# Tuning an antibody against ribosomal protein uS17

The target, small ribosomal subunit protein uS17 from the Patescibacteria group: MKPNTTQRTFTGEVVSTAMDKTIVVRVDRTVVHPKYGKRYVQSKNYHVHDEQNSHKVGDVVEFQASRPFSKTKRWRTLNKPSAN

The starting antibody Fv: VH: QVQLQQSDAELVKPGASVKISCKASGYDFTAYYLHWVKQKPEQGLEWIGYIYPRDDSTKYNEKFKGKATLTADKSSSTAYMQLNSLTSEDSAVYFCKMGKGNYWGQGTTLTVSS VL: DIVMTQSQKFMSTSLGNRVSVTCKASQNIEDIFAWFQQKPGQSPKTLIYSASRRESGVPDRFTGSGSGTDFTLTINNVQSEDLAEYFCQQTYSYPDTFGGGTKLEIK

Backbone model:
Amino acid sequence: MKPNTTQRTFTGEVVSTAMDKTIVVRVDRTVVHPKYGKRYVQSKNYHVHDEQNSHKVGDVVEFQASRPFSKTKRWRTLNKPSAN
Amino acid sequence: QVQLQQSDAELVKPGASVKISCKASGYDFTAYYLHWVKQKPEQGLEWIGYIYPRDDSTKYNEKFKGKATLTADKSSSTAYMQLNSLTSEDSAVYFCKMGKGNYWGQGTTLTVSS
Amino acid sequence: DIVMTQSQKFMSTSLGNRVSVTCKASQNIEDIFAWFQQKPGQSPKTLIYSASRRESGVPDRFTGSGSGTDFTLTINNVQSEDLAEYFCQQTYSYPDTFGGGTKLEIK
Repeated sequence: MKPNTTQRTFTGEVVSTAMDKTIVVRVDRTVVHPKYGKRYVQSKNYHVHDEQNSHKVGDVVEFQASRPFSKTKRWRTLNKPSAN
Repeated sequence: QVQLQQSDAELVKPGASVKISCKASGYDFTAYYLHWVKQKPEQGLEWIGYIYPRDDSTKYNEKFKGKATLTADKSSSTAYMQLNSLTSEDSAVYFCKMGKGNYWGQGTTLTVSS
Repeated sequence: DIVMTQSQKFMSTSLGNRVSVTCKASQNIEDIFAWFQQKPGQSPKTLIYSASRRESGVPDRFTGSGSGTDFTLTINNVQSEDLAEYFCQQTYSYPDTFGGGTKLEIK
């Protein structure tokens, strides 16, 4: 099966809101060690744009690539339809 | 009013298994991670892992893989932690915690006694 | 795993004093850091998140400071209800880890 060319999305938990219009989202992934074959857990923190300062620590967010807001901030939250 | 109500204290023998429950009310149970934390007297707090009830995804502290199993029942808004092959080292108070805000369960005391 | 170290296990103070509880991370964790309070017989509760932001309902006499590796919880005008154990936590990288705790006594 060929890789999908759609924009990649991530889901994680907000771990910091200290910066204006920016949330830090912690995303975890499992990586297989190339030499030993053991699974490692790697956490990666993303600085995600939150224009309205609408998220709080503990929120679960989904985000994707966006037009750069700065050299290091290229992510924005997605609005998912309500599960109701 | 957000509430996390845990099951009653347990006294069990070594080698047994136990299943601790955490019933959520007052919020959308599927909207946030639910974390589990172990507290031993004198040794402080250890993070066990989380479950995300929306899709049942889990994350475990490597120390507790094989020891703890996290599940959730969306229809009853209840999370569960099963602890297997119990030893005296598993004697502790166990908390569930909503990932957002300041909401902790009241704790469940587990005593493993020979 | 990131080790969180609270070098003082016990502290004593008097009502009205200022006290500082410290916590050191074994690596840079930015501001992805929290302080918890646990009173005897109770569940922990969040005091400070994002290193310096007070949780809802926390009196402003509690202040958090620091970033990177060195963090401080300062309690001004200590009150009798501040008798508790104080824990730090990082959530920068899994597994989440806690400091060993600092018990505050009020003389």

The site lies mostly on the target's beta strands. It mixes exposed valines (Val15, Val24, Val41, Val57, Val60) with charged residues (Glu13, Arg26, Asp28, Asp59) and includes a loop at Thr17 and Ala18. Numbering runs sequentially along each chain, without an antibody numbering scheme.

All structures and binding outcomes here come from a prediction model, and none has been measured. Each mutant is built on the working design, the best one so far, and compared with it.

## The acidic residues and their neighbors

The first mutant swaps heavy-chain tyrosine 52 to tryptophan, heavy-chain lysine 59 to glutamate and light-chain glutamate 30 to proline. It is predicted to impair binding. Heavy-chain Tyr52 originally rests on target Val60 and Lys59 pairs with target Asp28, while light-chain Glu30 only grazes target His47. The mutant has no reliable pose, but putting an acid opposite Asp28 plausibly turns attraction into repulsion.

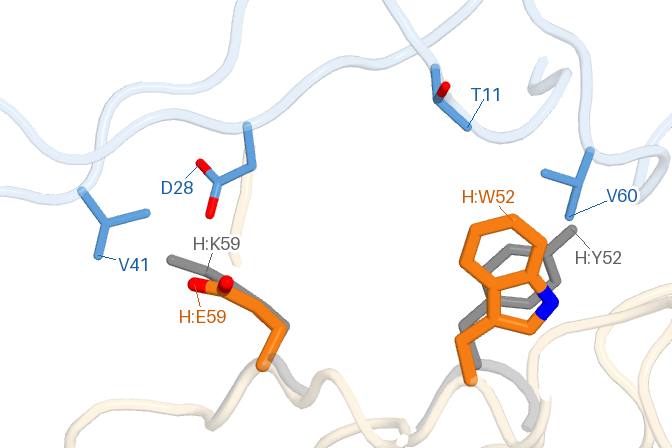
Heavy-chain tyrosine 52 to tryptophan and lysine 59 to glutamate are overlaid on the earlier pose, with old side chains gray, new ones orange, and target residues including Asp28 and Val60 blue. Here and below, any dashes link polar atoms that lie close in one sampled model; the text follows the consensus of the predictions, so the two can differ.

Swapping heavy-chain tyrosine 33 and lysine 100 to asparagine, with light-chain tyrosine 94 to glutamate, scores below the working design. Heavy-chain Tyr33 lies against target Glu13 and Val60, Lys100 forms a salt bridge with target Asp59, and light-chain Tyr94 covers target Arg26 and Asp28. The new contacts are uncertain, though all three smaller replacements may cover less surface.

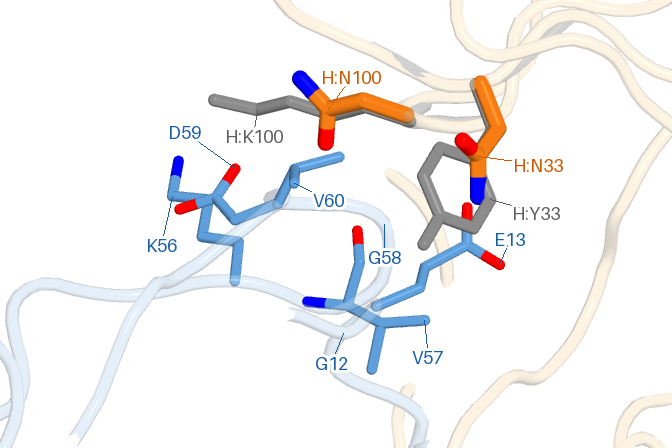
Heavy-chain tyrosine 33 and lysine 100 to asparagine are overlaid on the earlier pose near target Glu13, Asp59 and Val60.

Heavy-chain tyrosine 33 to alanine plus light-chain threonine 91 to isoleucine is predicted to be damaging. Alanine lacks the ring that meets target Glu13 and Val60. Light-chain Thr91 hydrogen-bonds to target Arg26 through its backbone, which isoleucine could do too, but the mutant cannot be placed confidently enough to tell.

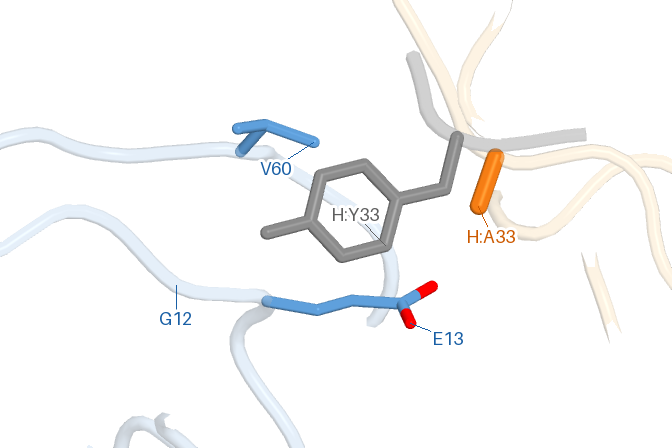
Heavy-chain tyrosine 33 to alanine appears beside target Gly12, Glu13 and Val60.

The next mutant takes heavy-chain alanine 31 to proline, light-chain serine 93 to leucine and light-chain tyrosine 94 to histidine. It scores below the working design. The original alanine and serine only brush the target, whereas the tyrosine sits on target Arg26 and Asp28. With no dependable pose, lost packing and altered loop shape are both possible causes.

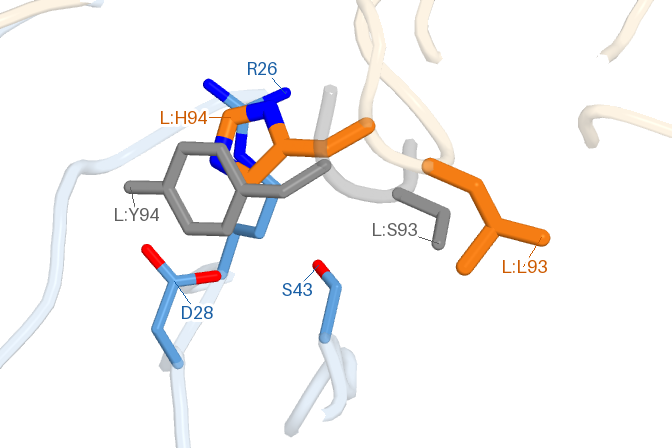
Light-chain serine 93 to leucine and tyrosine 94 to histidine appear with target Arg26, Asp28 and Ser43.

## Around Val60, Val57 and Asn45

Heavy-chain tyrosine 52 to phenylalanine, light-chain tyrosine 49 to arginine and light-chain tyrosine 92 to tryptophan are together predicted to be tolerated, scoring about level. Phenylalanine still meets target Val60, suggesting the hydroxyl is dispensable, and arginine still leans on target Val57. Tryptophan keeps the backbone hydrogen bond to target Asn45 and adds packing there. With no clear gain, the swaps are not kept.

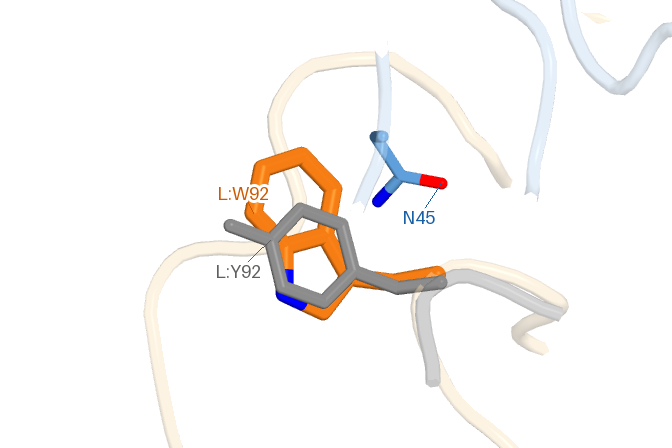
Light-chain tyrosine 92 to tryptophan is shown with target Asn45.

Changing heavy-chain tyrosine 33 to glycine and light-chain serine 93 to arginine is predicted to impair binding. Glycine offers target Glu13 and Val60 no side chain, and arginine may bring a like charge near target Arg26. Both explanations are tentative because the mutant's placement is unresolved.

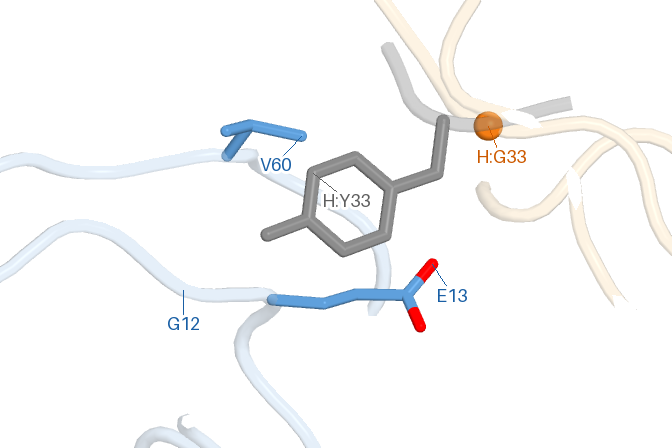
Heavy-chain tyrosine 33 to glycine is shown with target Gly12, Glu13 and Val60.

With heavy-chain tyrosine 33 to lysine and tyrosine 52 to alanine, the mutant scores far below the working design. Both rings originally contact target Val60. No convincing pose emerges, and removing them together probably leaves that hydrophobic side chain poorly covered.

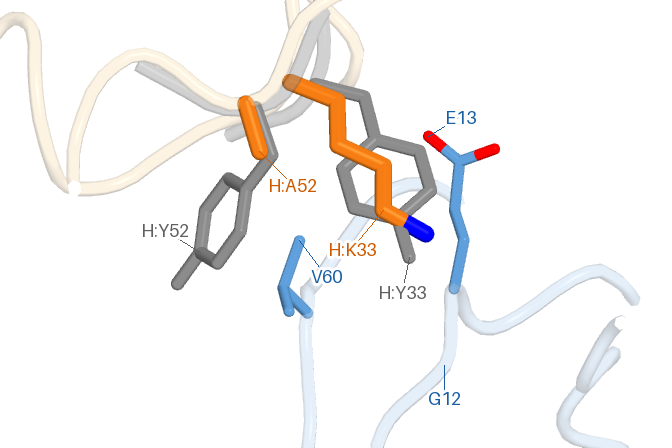
Heavy-chain tyrosine 33 to lysine and tyrosine 52 to alanine are overlaid on the earlier pose by target Glu13 and Val60.

## From Arg26 to the Thr17 loop

Light-chain serine 50 to phenylalanine and aspartate 96 to tyrosine are predicted to be severely damaging as a pair. The serine hydrogen-bonds to the backbone of target Thr17, and the aspartate forms a salt bridge with target Arg26. The new geometry is uncertain, but phenylalanine has no hydroxyl and tyrosine no charge to reproduce those interactions.

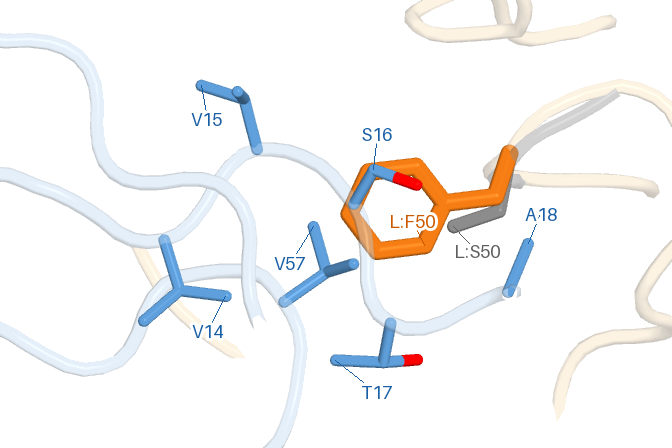
Light-chain serine 50 to phenylalanine is overlaid on the earlier pose near target Ser16, Thr17 and Ala18.

Swapping light-chain tyrosine 92 to aspartate and tyrosine 94 to leucine scores far below the working design. The first tyrosine bonds through its backbone to target Asn45, and the second lies over target Arg26 and Asp28. Without a trustworthy pose, the contacts cannot assign the loss to either swap.

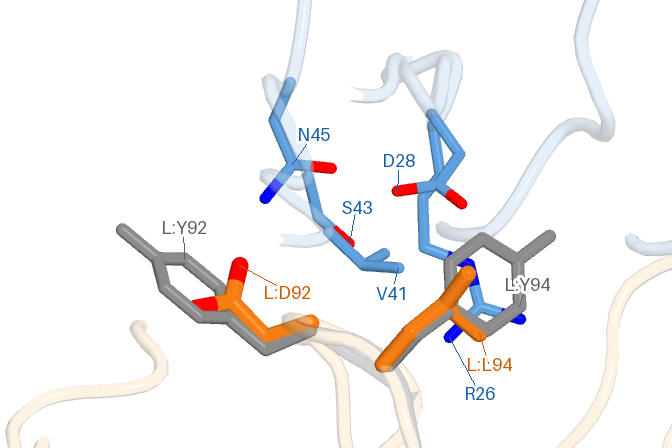
Light-chain tyrosine 92 to aspartate and tyrosine 94 to leucine are overlaid on the earlier pose by target Arg26, Asp28 and Asn45.

Heavy-chain glycine 101 to leucine with light-chain isoleucine 32 to arginine is predicted to impair binding sharply. The glycine skims target Val57, and the isoleucine nestles against target Val15 and Val24. A charge likely suits that greasy patch poorly, and leucine may crowd its loop, though the model cannot settle on an arrangement.

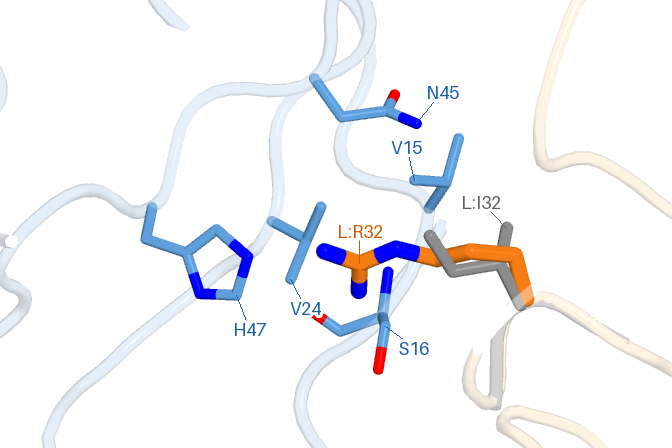
Light-chain isoleucine 32 to arginine is overlaid on the earlier pose near target Val15 and Val24.

Next come heavy-chain tyrosine 33 to methionine, heavy-chain arginine 54 to lysine and light-chain tyrosine 94 to leucine. The combination is predicted to be strongly advantageous and becomes the working design. Methionine keeps the contacts with target Glu13 and Val60, while heavy-chain position 54 has no steady contact before or after. Leucine stays on target Arg26 and Asp28, reaches Val41 and adds a backbone hydrogen bond to Ser43.

Elsewhere, heavy-chain Lys59 gains contact with target Arg29, heavy-chain His35 loses its bond to target Glu13, and light-chain Ile32 leaves target Val24. Slimmer hydrophobic side chains may seat the antibody better than the rings do. No swap is isolated, however, and the same leucine fares badly alongside light-chain Asp92.

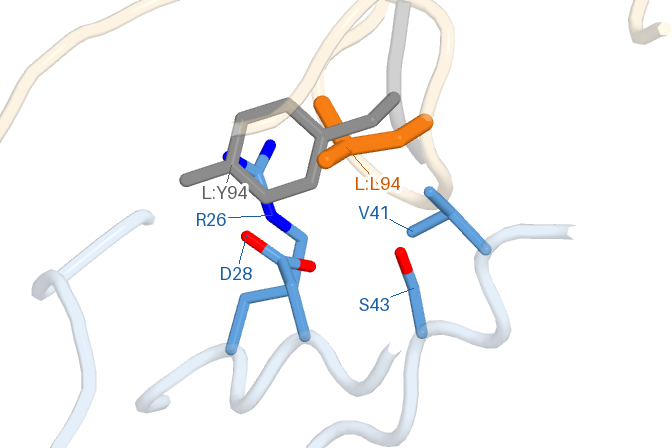
Light-chain tyrosine 94 to leucine appears among target Arg26, Asp28, Val41 and Ser43.

On this background, heavy-chain tyrosine 50 to leucine, heavy-chain tyrosine 52 to glutamine and light-chain isoleucine 32 to valine score far below the working design. Leucine loses the tyrosine's hydrogen bond to target Asp28, and glutamine hardly reaches target Val60. Valine stays on target Val15 and light-chain Glu30 gains a bond to target His47, so the heavy-chain losses seem the likelier cause.

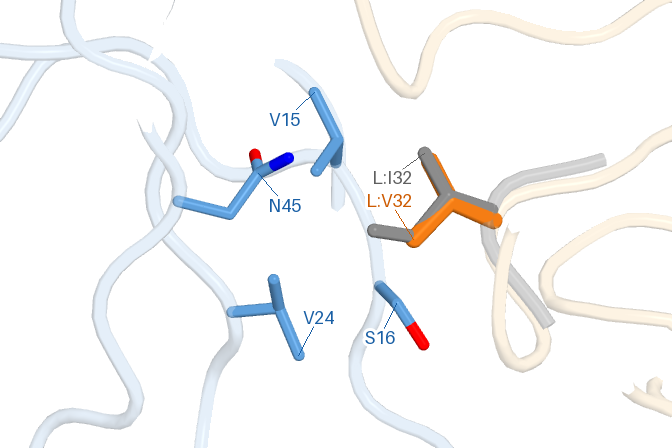
Light-chain isoleucine 32 to valine is shown near target Val15 and Val24.

A mutant with heavy-chain tyrosine 52 to glycine, light-chain tyrosine 92 to phenylalanine and light-chain aspartate 96 to tryptophan is predicted to be highly damaging. It removes a ring from target Val60 and the charged partner of target Arg26. Phenylalanine could in principle retain the backbone bond to target Asn45, but the pose is too uncertain to say.

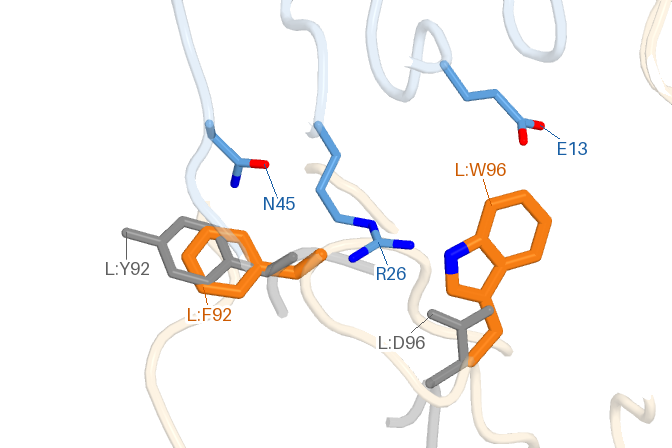
Light-chain tyrosine 92 to phenylalanine and aspartate 96 to tryptophan appear with target Glu13, Arg26 and Asn45.

Light-chain serine 50 to arginine, arginine 53 to leucine and tyrosine 92 to glutamate are predicted to impair binding greatly. The new arginine presses on target Ser16, Ala18 and Val57, leucine makes no lasting contact, and glutamate hydrogen-bonds to target Asn45. The pose shifts and the bonds to the backbone of target Thr17 and Ala18 disappear, suggesting that they help position the antibody.

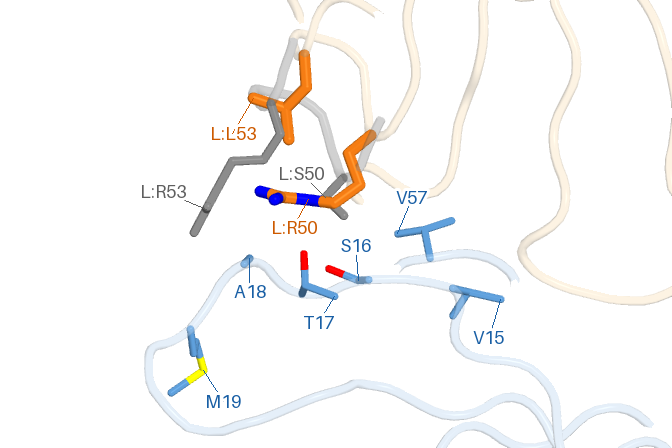
Light-chain serine 50 to arginine and arginine 53 to leucine appear by target Ser16, Thr17, Ala18 and Val57.

## The third heavy-chain loop and Gly58

Heavy-chain glycine 99 to leucine with light-chain arginine 53 to lysine is predicted to improve binding, and both swaps join the working design. Where glycine only grazes the surface, leucine fits against target Glu13, Val15, Val57 and Gly58. Lysine keeps the bond to target Thr17 but gives up Ala18. Heavy-chain His35 regains its bond to target Glu13, light-chain Glu30 bonds to target His47, and heavy-chain Lys100 leaves target Lys56. Filling a partly hydrophobic gap is a plausible explanation, although leucine is not tested alone.

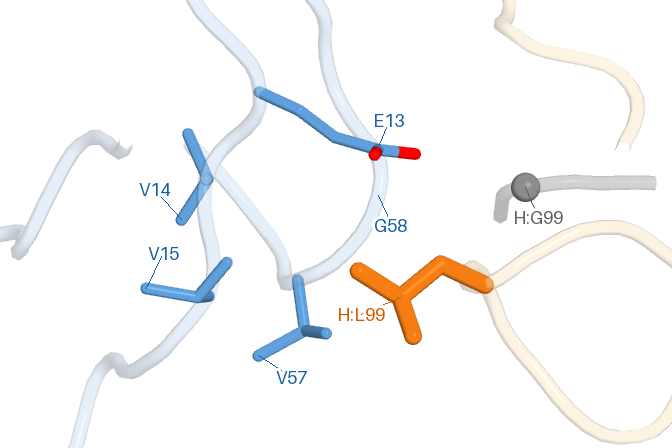
Heavy-chain glycine 99 to leucine is shown among target Glu13, Val15, Val57 and Gly58.

Taking heavy-chain lysine 100 to arginine and light-chain leucine 94 back to tyrosine scores below this working design. Arginine gains a salt bridge with target Asp59 but approaches the like-charged target Lys56. Tyrosine hydrogen-bonds to target Arg26 and Asp28 while losing Val41 and the backbone bond to Ser43. Heavy-chain Met33 and Leu99 also slip off target Val60 and Val15, so the polar gains apparently fail to repay the lost packing.

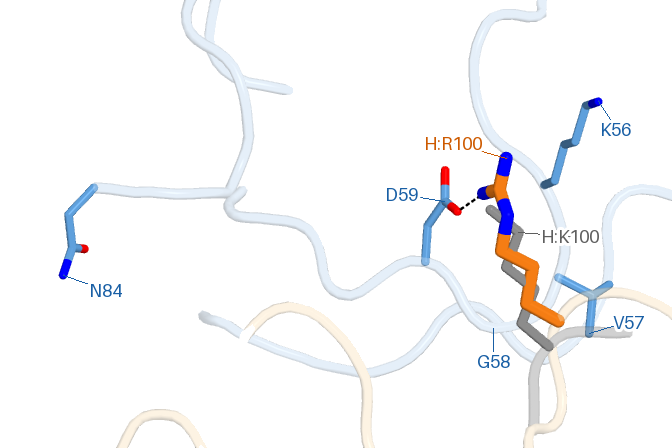
Heavy-chain lysine 100 to arginine appears near target Lys56, Gly58 and Asp59.

Heavy-chain methionine 33 to tyrosine, heavy-chain lysine 100 to asparagine and light-chain serine 93 to asparagine are predicted to be very damaging. Tyrosine keeps the contacts with target Glu13 and Val60, and light-chain position 93 stays marginal. Heavy-chain Asn100 scarcely reaches target Gly58, where lysine rests, and heavy-chain Leu99 loses target Glu13 and Val15. A looser fit of this loop may explain the drop.

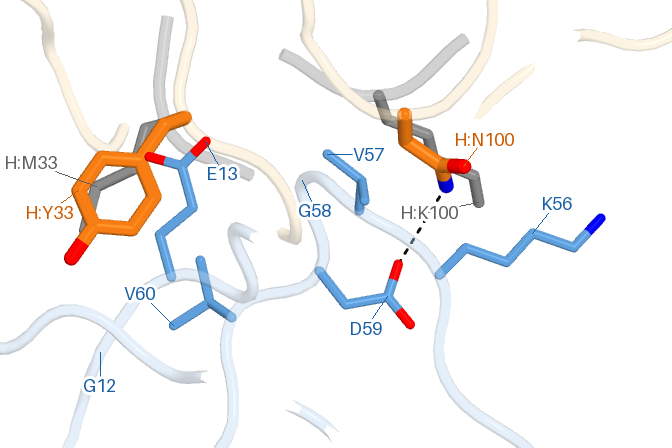
Heavy-chain methionine 33 to tyrosine and lysine 100 to asparagine appear with target Glu13, Gly58 and Val60.

## The whole interface

The best design carries heavy-chain Met33, Lys54 and Leu99 with light-chain Lys53 and Leu94. It scores far above the start, and its interface is predicted with moderate confidence.

Its sequence: VH: QVQLQQSDAELVKPGASVKISCKASGYDFTAYMLHWVKQKPEQGLEWIGYIYPKDDSTKYNEKFKGKATLTADKSSSTAYMQLNSLTSEDSAVYFCKMLKGNYWGQGTTLTVSS VL: DIVMTQSQKFMSTSLGNRVSVTCKASQNIEDIFAWFQQKPGQSPKTLIYSASKRESGVPDRFTGSGSGTDFTLTINNVQSEDLAEYFCQQTYSLPDTFGGGTKLEIK

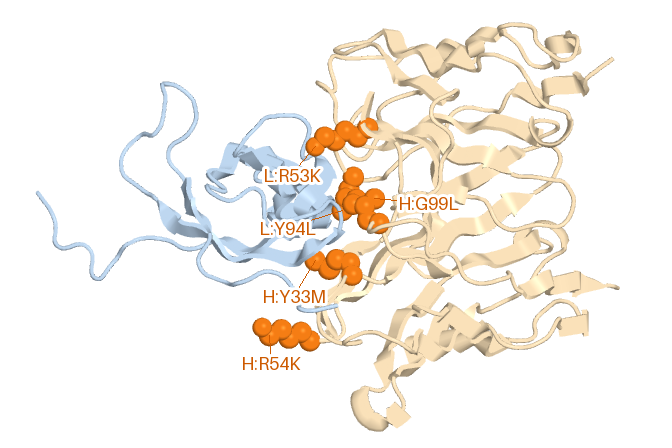
The final complex shows the target in pale blue and the antibody in pale orange, with side chains changed from the start as orange spheres.

The predictions favor nonaromatic hydrophobic side chains at three spots: heavy-chain Met33 on target Glu13 and Val60, heavy-chain Leu99 between target Val15 and Val57, and light-chain Leu94 reaching target Val41. They also favor keeping an aromatic ring at heavy-chain 52, a hydrophobic residue at light-chain 32 and lysine at heavy-chain 100.

Around that packing, the favored polar contacts are light-chain Asp96 with target Arg26, heavy-chain Tyr50 with target Asp28, and hydrogen-bond donors at light-chain 50 and 53 facing the target's Thr17 backbone. The backbone of light-chain 91, 92 and 94 supplies further bonds.

The predictions disfavor small or charged residues at heavy-chain 33, acids at heavy-chain 59 or light-chain 92, and bulky replacements at light-chain 50 or 96. Because every mutant combines swaps, each of these preferences remains an inference.